User: The target is a colanic acid biosynthesis acetyltransferase from a Verrucomicrobiota bacterium: MANALCACSGNSAVFEAKIEGTPFVHSRARIAIPWNLTLRDRACVGDRSNAYSLGEIEVGERATVAQEVYLSTASHDFSQASMPLTVAKISVGADAFIGARAFVLPGVTIGERSVIGACSVVTEDVPSDVFAAGNPCRVLRPR

The starting design is a 63-residue minibinder: QRFFFSPEEFRKHQRETIKDILGDLGVEVDEDDFSIDEDDISFLSDEEKKIVKDFIEYFFLEN

This is the structural model for those sequences.
């Protein structure tokens, strides 16, 4: 039981995830609920990243989730007095690259081939084929 | 494990990915250490320079 969150969690949790082809998941990656995680062929999930998959997470073919990225499918809505838990799917498009230490909010879709700069806070969908960065993340230029 | 890249294949994939991304910004890097002179990226905006520098830093964090 404790081993699901310990040093083996990246590798053992990956076997409970929905896998297509040959993704790479670093041994120190954390996966909250692995059967909510879909990894496509050659997807990469980096060191100390957190796939916080209370909702569904999909990582597309050849997409990269770099080190210390946090994919948060759950957050509390602080605009309401009760602060209810919001759970929504995160989709990372094929060939997308999410830079180190980026934080992705619930419900975000990152388009194919788009690049998210390091330390960005992605609050809204990012279209395909762009460079985007910042807190909040915004489109900077086409790829 | 047959479901994943080996560590060597992973590093090679990352190196190629970073070079492709930087190439789309018009940036060439030294393949030996991924160094870049500030003058070589002066044509980029400050935000784009940050992307370049962060990707170079990402490469070293993985080593």
């Amino acid at each position: 039981m404790a081993n699901a969150l310990c040093a083996c969690s990246g590798n053992s949790a990956v076997f409970e995830a929905k896998i297509e082809g040959t993704p790479f998941v670093h041994s120190r990656a954390r996966i909250a609920i692995p059967w909510n995680l879909t990894l496509r062929d050659r997807a990469c999930v980096g060191d100390r990243s957190n796939a916080y998959s209370l909702g569904e997470i999909e990582v597309g073919e050849r997409a990269t989730v770099a080190q210390e990225v946090y994919l948060s499918t759950a957050s509390h809505d602080f605009s309401q007095a009760s602060m209810p838990l919001t759970v929504a799917k995160i989709s990372v498009g094929a060939d997308a690259f999410i830079g180190a230490r980026a934080f992705v909010l619930p419900g975000v879709t990152i388009g194919e081939r788009s690049v998210i700069g390091a330390c960005s806070v992605v609050t809204e969908d990012v279209p395909s084929d762009v460079f985007a960065a910042g807190n909040p993340c915004r489109v900077l230029r086409p790829r | 494990q047959r479901f994943f890249f080996s560590p060597e294949e992973f590093r090679k994939h990352q190196r190629e990915t970073i070079k492709d991304i930087l190439g789309d910004l018009g940036v060439e890097v030294d393949e030996d250490d991924f160094s870049i002179d500030e003058d070589d990226i002066s044509f980029l905006s400050d935000e784009e320079k940050k992307i370049v520098k962060d990707f170079i830093e990402y490469f070293f964090l993985e080593n």

How does it sit?

Model: Structures and outcomes here all come from computer prediction, with nothing measured in a lab. The binder uses a loop and two helices. Its loop residues Phe4 and Phe5, with Phe10 of the first helix, gather around target Phe24. Binder Thr17, Ile21, Leu25 and Phe55 cover a hydrophobic patch formed by target Phe97, Val115 and Phe131. Binder Asp24, Glu47 and Glu48 form salt bridges with target Arg143, Arg138 and Arg141, respectively.

User: What does F5M do in the opening round?

Model: It makes a far better predicted binder and becomes the baseline. Methionine keeps phenylalanine's contacts with target Phe24 and Arg42 and adds a backbone-to-backbone hydrogen bond with target Pro23. Its flexibility may let the loop settle closer. Elsewhere, binder Phe4 reaches target Ile19, and binder Gln14 hydrogen-bonds to target Thr64.

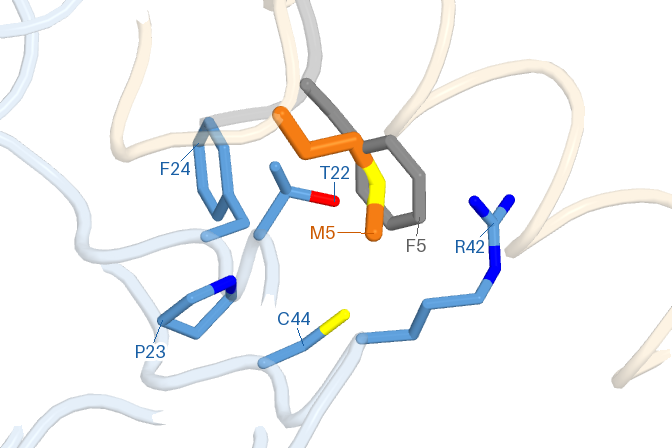
F5M beside target Pro23, Phe24 and Arg42, with the old side chain gray, the new one orange and target residues blue. These views use one predicted model apiece and draw its polar contacts as dashes; the text counts only contacts that most of the models share.

User: How about I18L with L61S?

Model: The pair ranks far lower. Binder position 18 stays off the target, and position 61 only grazes target Gln67 either way, but binder Tyr58 loses its contact with that glutamine. The mutations may disturb the binder's own packing, though their effects can't be separated.

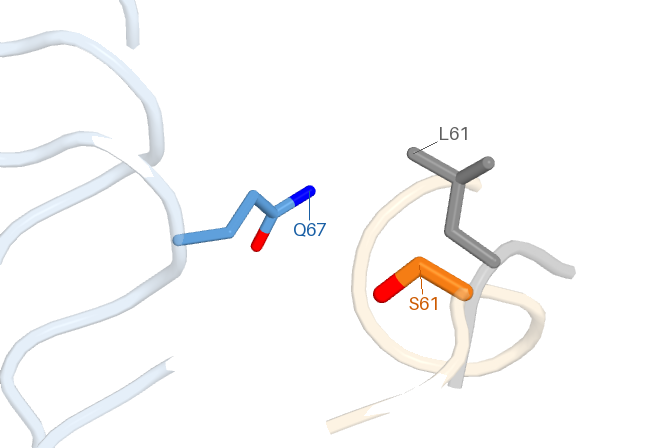
L61S near target Gln67.

User: And M5I with E62T?

Model: The modelled interaction gets weaker. Ile5 touches target Thr22 and Arg42 but gives up target Phe24 and the hydrogen bond to Pro23, so a branched side chain may suit this loop poorly. Thr62 could also contribute: it loses glutamate's faint contact with target Gln67, as binder Tyr58 also loses that residue.

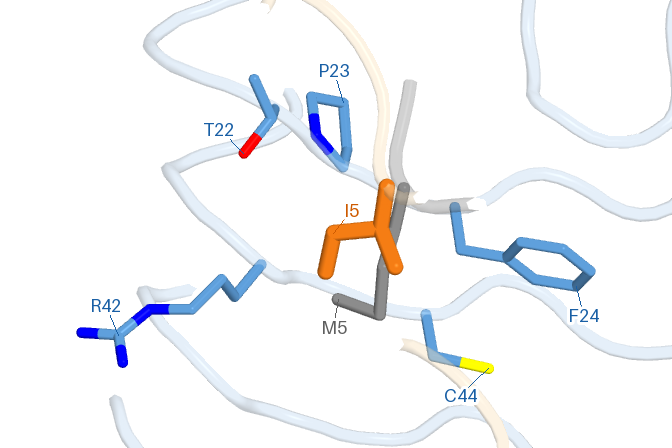
M5I among target Thr22, Pro23, Phe24 and Arg42.

User: What about P7E and H13Q in the first helix?

Model: Together they are predicted to be helpful, and both join the baseline. Position 7 trades a glancing contact with target Ala7 for one with target Phe24. His13 rested against target Arg62, whereas Gln13 hydrogen-bonds to the backbone of target Arg42. That bond is a plausible reason, but neither mutation is tested alone.

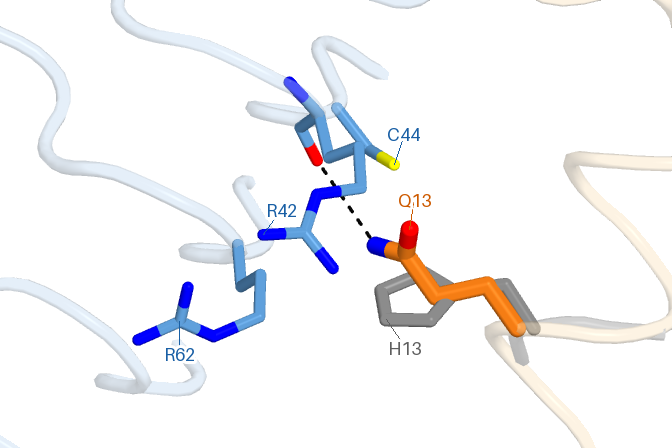
H13Q with target Arg42, Cys44 and Arg62.

User: What follows from E7Y?

Model: It is expected to hurt. Tyrosine lies against target Phe24, which glutamate only brushed, but the backbone hydrogen bond between binder Asp24 and target Arg141 disappears. Accommodating the ring may shift the binder at a cost elsewhere.

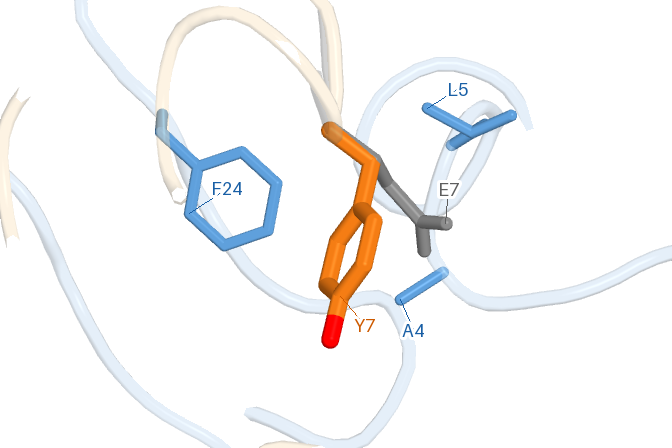
E7Y near target Ala4, Leu5 and Phe24.

User: How do Q1S and D20S fare?

Model: They are predicted to be harmless, with no real gain, so the baseline stays. Position 1 has no lasting target contact either way. Ser20 hydrogen-bonds to target Arg143, which aspartate scarcely reached, but the pair ranks no higher for it.

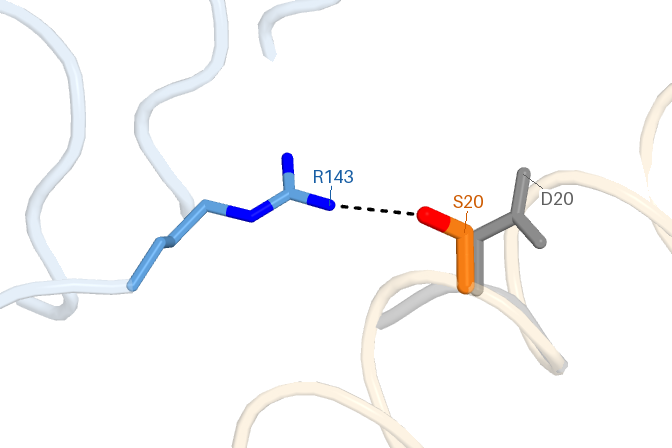
D20S beside target Arg143.

User: And S6T?

Model: The ranking is about level, and Ser6 stays. Both small hydroxyl side chains only skim target Phe24, so the extra methyl group probably has little to act on.

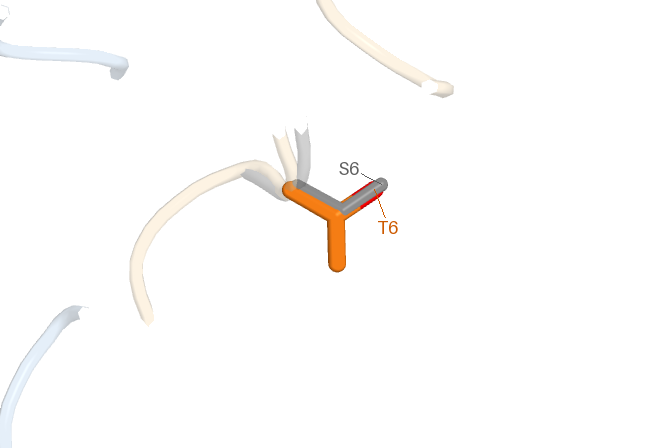
S6T, with no target residue close enough to draw.

User: What happens with M5N?

Model: The modelled interaction gets much weaker. Asparagine keeps the backbone hydrogen bond to target Pro23 but loses methionine's packing against target Pro23, Phe24 and Arg42. Binder Phe4 also leaves target Phe15, and binder Asp24 loses its backbone bond with target Arg141. Position 5 appears to need nonpolar packing as well as the hydrogen bond.

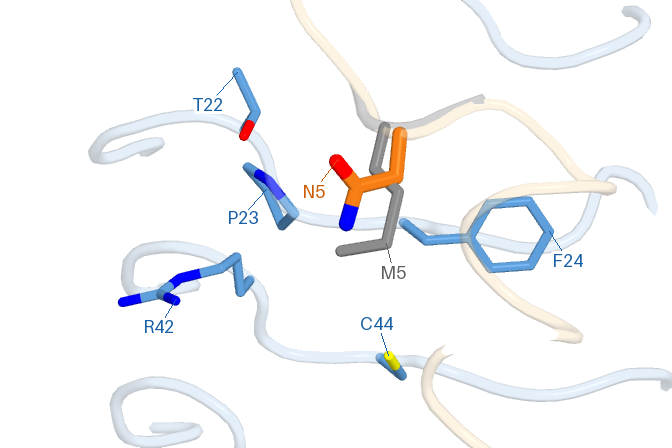
M5N near target Pro23, Phe24 and Arg42.

User: What about Q14L with D24Y?

Model: That gives a far poorer predicted binder. Leu14 cannot make glutamine's hydrogen bond to target Thr64 and only grazes target Phe97. Tyr24 still touches target Arg143, but aspartate's salt bridge to it is gone, along with the target Phe131 contact and the backbone bond with target Arg141. Either loss of polar pairing could be responsible.

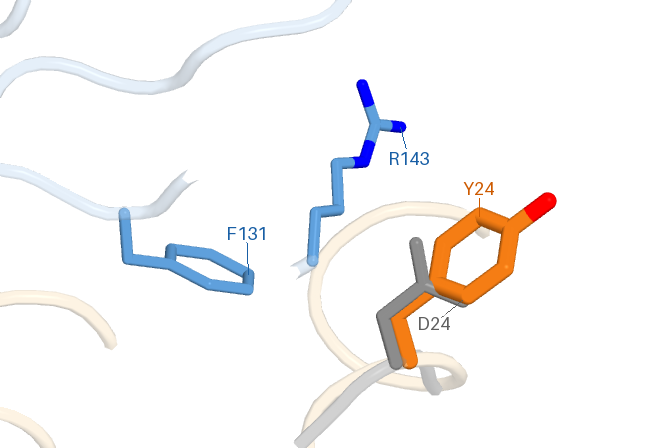
D24Y with target Phe131 and Arg143.

User: And D24W with D54F?

Model: These are predicted to be very harmful. Trp24, like tyrosine, keeps only a contact with target Arg143, without the salt bridge. Phe54 extends aspartate's contact with target Ala118 to target Phe97, Gly99 and Ala100, yet that doesn't rescue the pair. Both rounds suggest that position 24 favors a small acid, although neither isolates it.

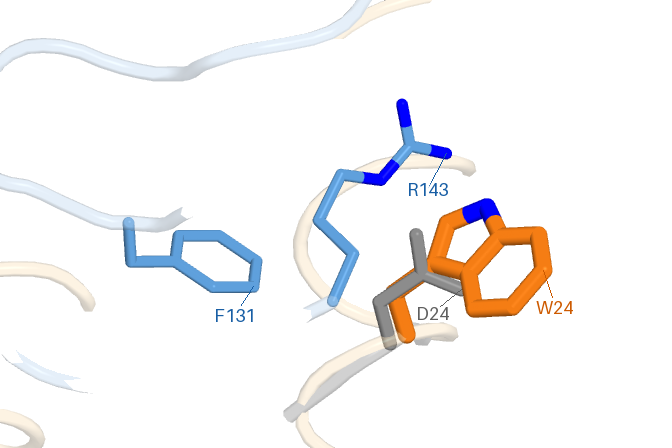
D24W with target Phe131 and Arg143.

User: Does K19I change anything?

Model: It is expected to make little difference and isn't kept. Neither lysine nor isoleucine here engages the target consistently, which probably explains the tolerance.

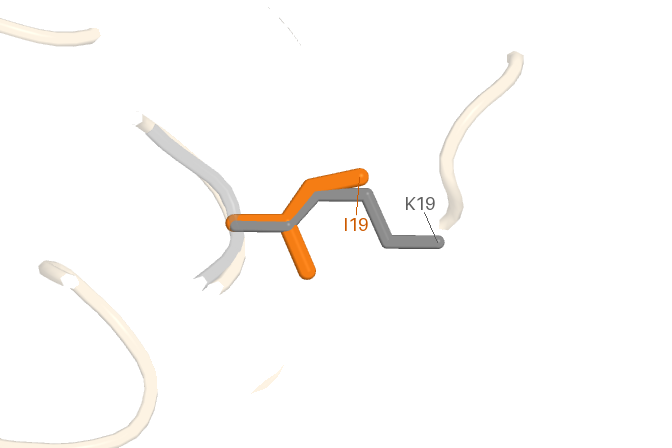
K19I, with no target residue within drawing range.

User: What about F55L in the second helix?

Model: It ranks about the same, so Phe55 remains. Leucine holds on to target Phe97 but not Val115. Binder Thr17 also loses target Phe97, and binder Tyr58 loses target Gln67. The contacts don't explain why these losses cost so little.

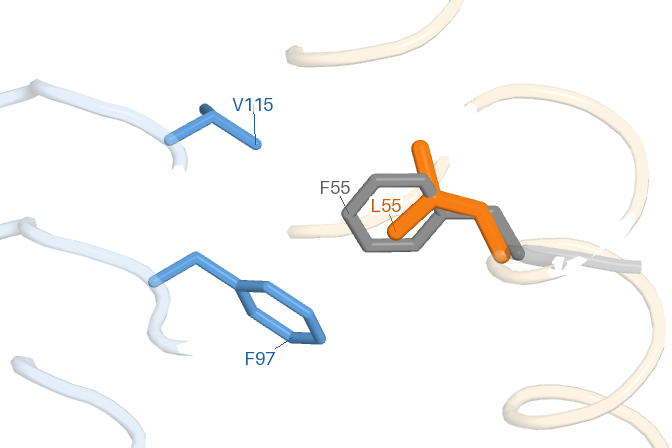
F55L beside target Phe97 and Val115.

User: How does R2E with E62D turn out?

Model: The design ranks lower. Position 2 skims target Thr22 before and after, while the shorter Asp62 loses a slight contact with target Gln67. Such small differences don't account for the drop, though the charge reversal at position 2 might matter.

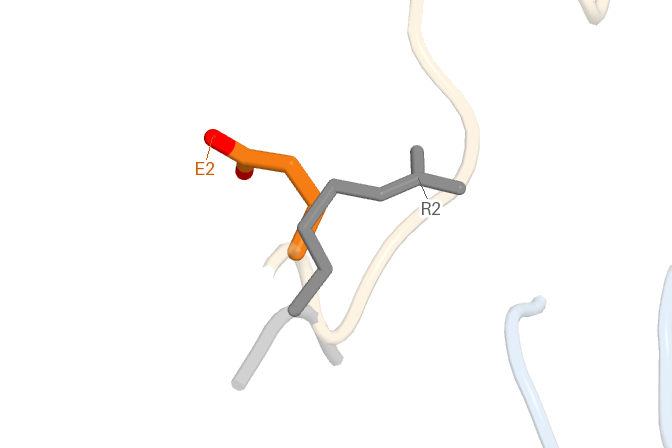
R2E, with no target residue near enough to show.

User: And I21Y?

Model: It is expected to hurt badly. Tyrosine retains isoleucine's contacts with target Phe97, Val115 and Phe131, reaches target Arg143 and hydrogen-bonds to the backbone of target Asp95. However, binder Thr17 comes away from target Phe97. The ring is probably too bulky for the helix to lie snugly on this patch.

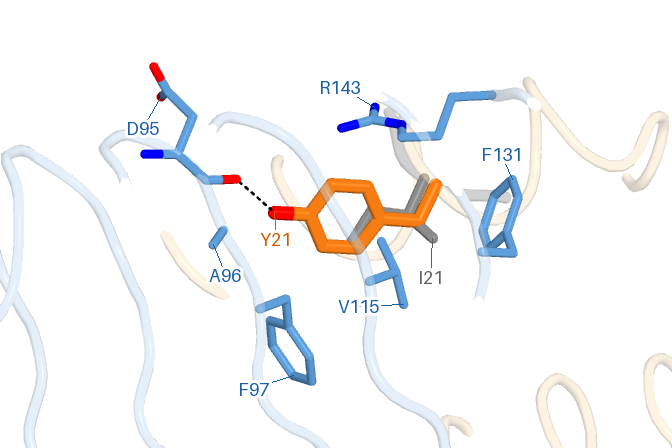
I21Y among target Asp95, Phe97, Val115, Phe131 and Arg143.

User: What do F3G and L22F do?

Model: They make a poorer predicted binder. Gly3 keeps phenylalanine's light contacts with target Ile19, Gly21, Thr22 and Pro23 but loses Phe15. Position 22 of the binder stays clear of the target. Glycine may loosen the loop, or the new ring may crowd the binder's fold.

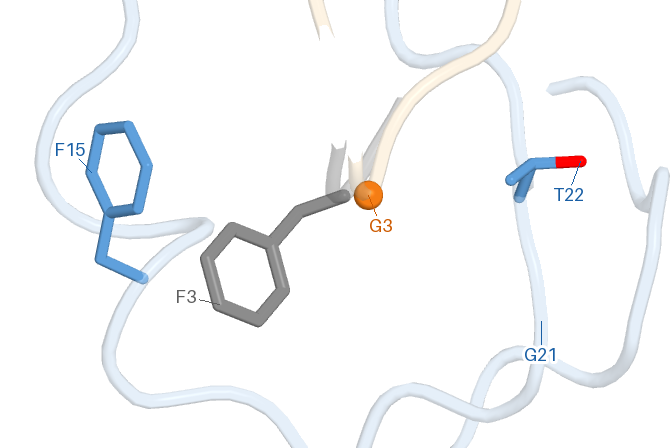
F3G near target Phe15, Gly21 and Thr22.

User: How about F55M?

Model: The modelled interaction is essentially unchanged, and the baseline stands. Like leucine, methionine keeps target Phe97 and loses Val115, suggesting that a nonpolar side chain here needn't be aromatic.

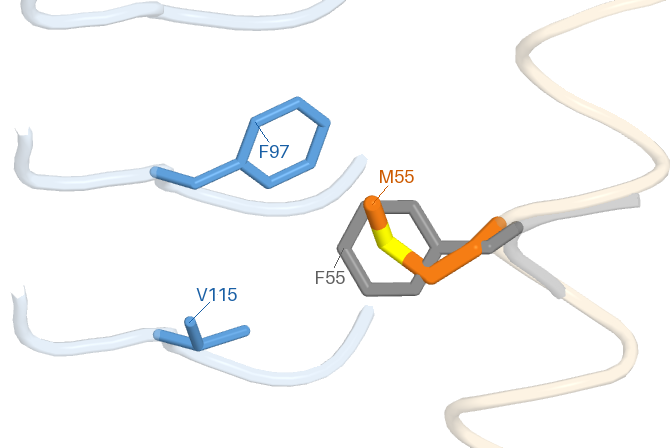
F55M beside target Phe97 and Val115.

User: And F10H with L25H?

Model: The pair ranks far lower, and the binder can no longer be placed reliably, so the new contacts are unknown. Phe10 lay against target Phe24 and Cys44, and Leu25 against target Phe131 and Arg141. The more polar histidines may weaken both hydrophobic regions, but their shares are unclear.

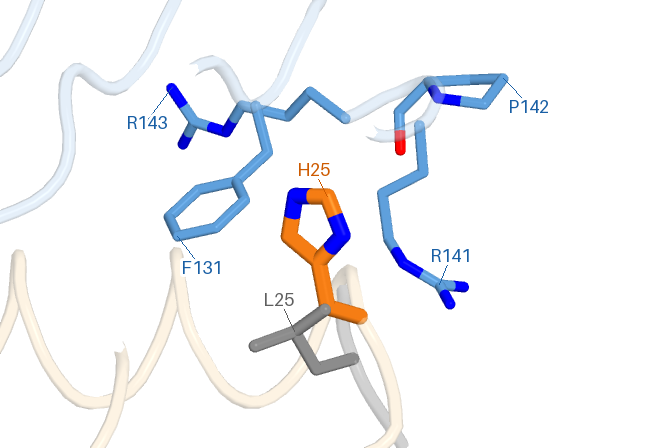
L25H with target Phe131, Arg141, Pro142 and Arg143.

User: Which design comes out best overall?

Model: The one carrying F5M, P7E and H13Q, a far better predicted binder than the start, with a confidently modelled interface: QRFFMSEEEFRKQQRETIKDILGDLGVEVDEDDFSIDEDDISFLSDEEKKIVKDFIEYFFLEN

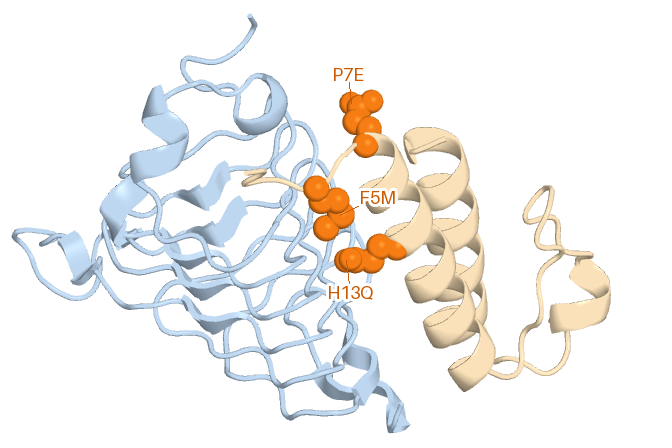
The final complex, with the target pale blue, the binder pale orange and side chains that differ from the start as orange spheres.

User: So what does this target want from a binder?

Model: The predictions favor covering two hydrophobic regions, with polar partners alongside. Around target Pro23 and Phe24, they favor methionine at binder position 5, which combines packing with a backbone hydrogen bond, supported by Phe4 and Phe10. Over target Phe97, Val115 and Phe131, they favor compact Ile21, joined by Thr17, Leu25 and Tyr58, with phenylalanine, leucine or methionine at position 55.

The best design also pairs Asp24, Glu47 and Glu48 with the target's arginines, and uses Gln13 and Gln14 to hydrogen-bond to the target's Arg42 backbone and Thr64. Evidence for these is less direct, since they change only in pairs or not at all.

The predictions argue against asparagine or phenylalanine at position 5 and tyrosine at 7 or 21. More tentatively, they disfavor isoleucine at 5, aromatic rings at 24 and histidines at 10 and 25. Larger side chains that add contacts can still rank lower, so each is best judged by what happens across the whole interface.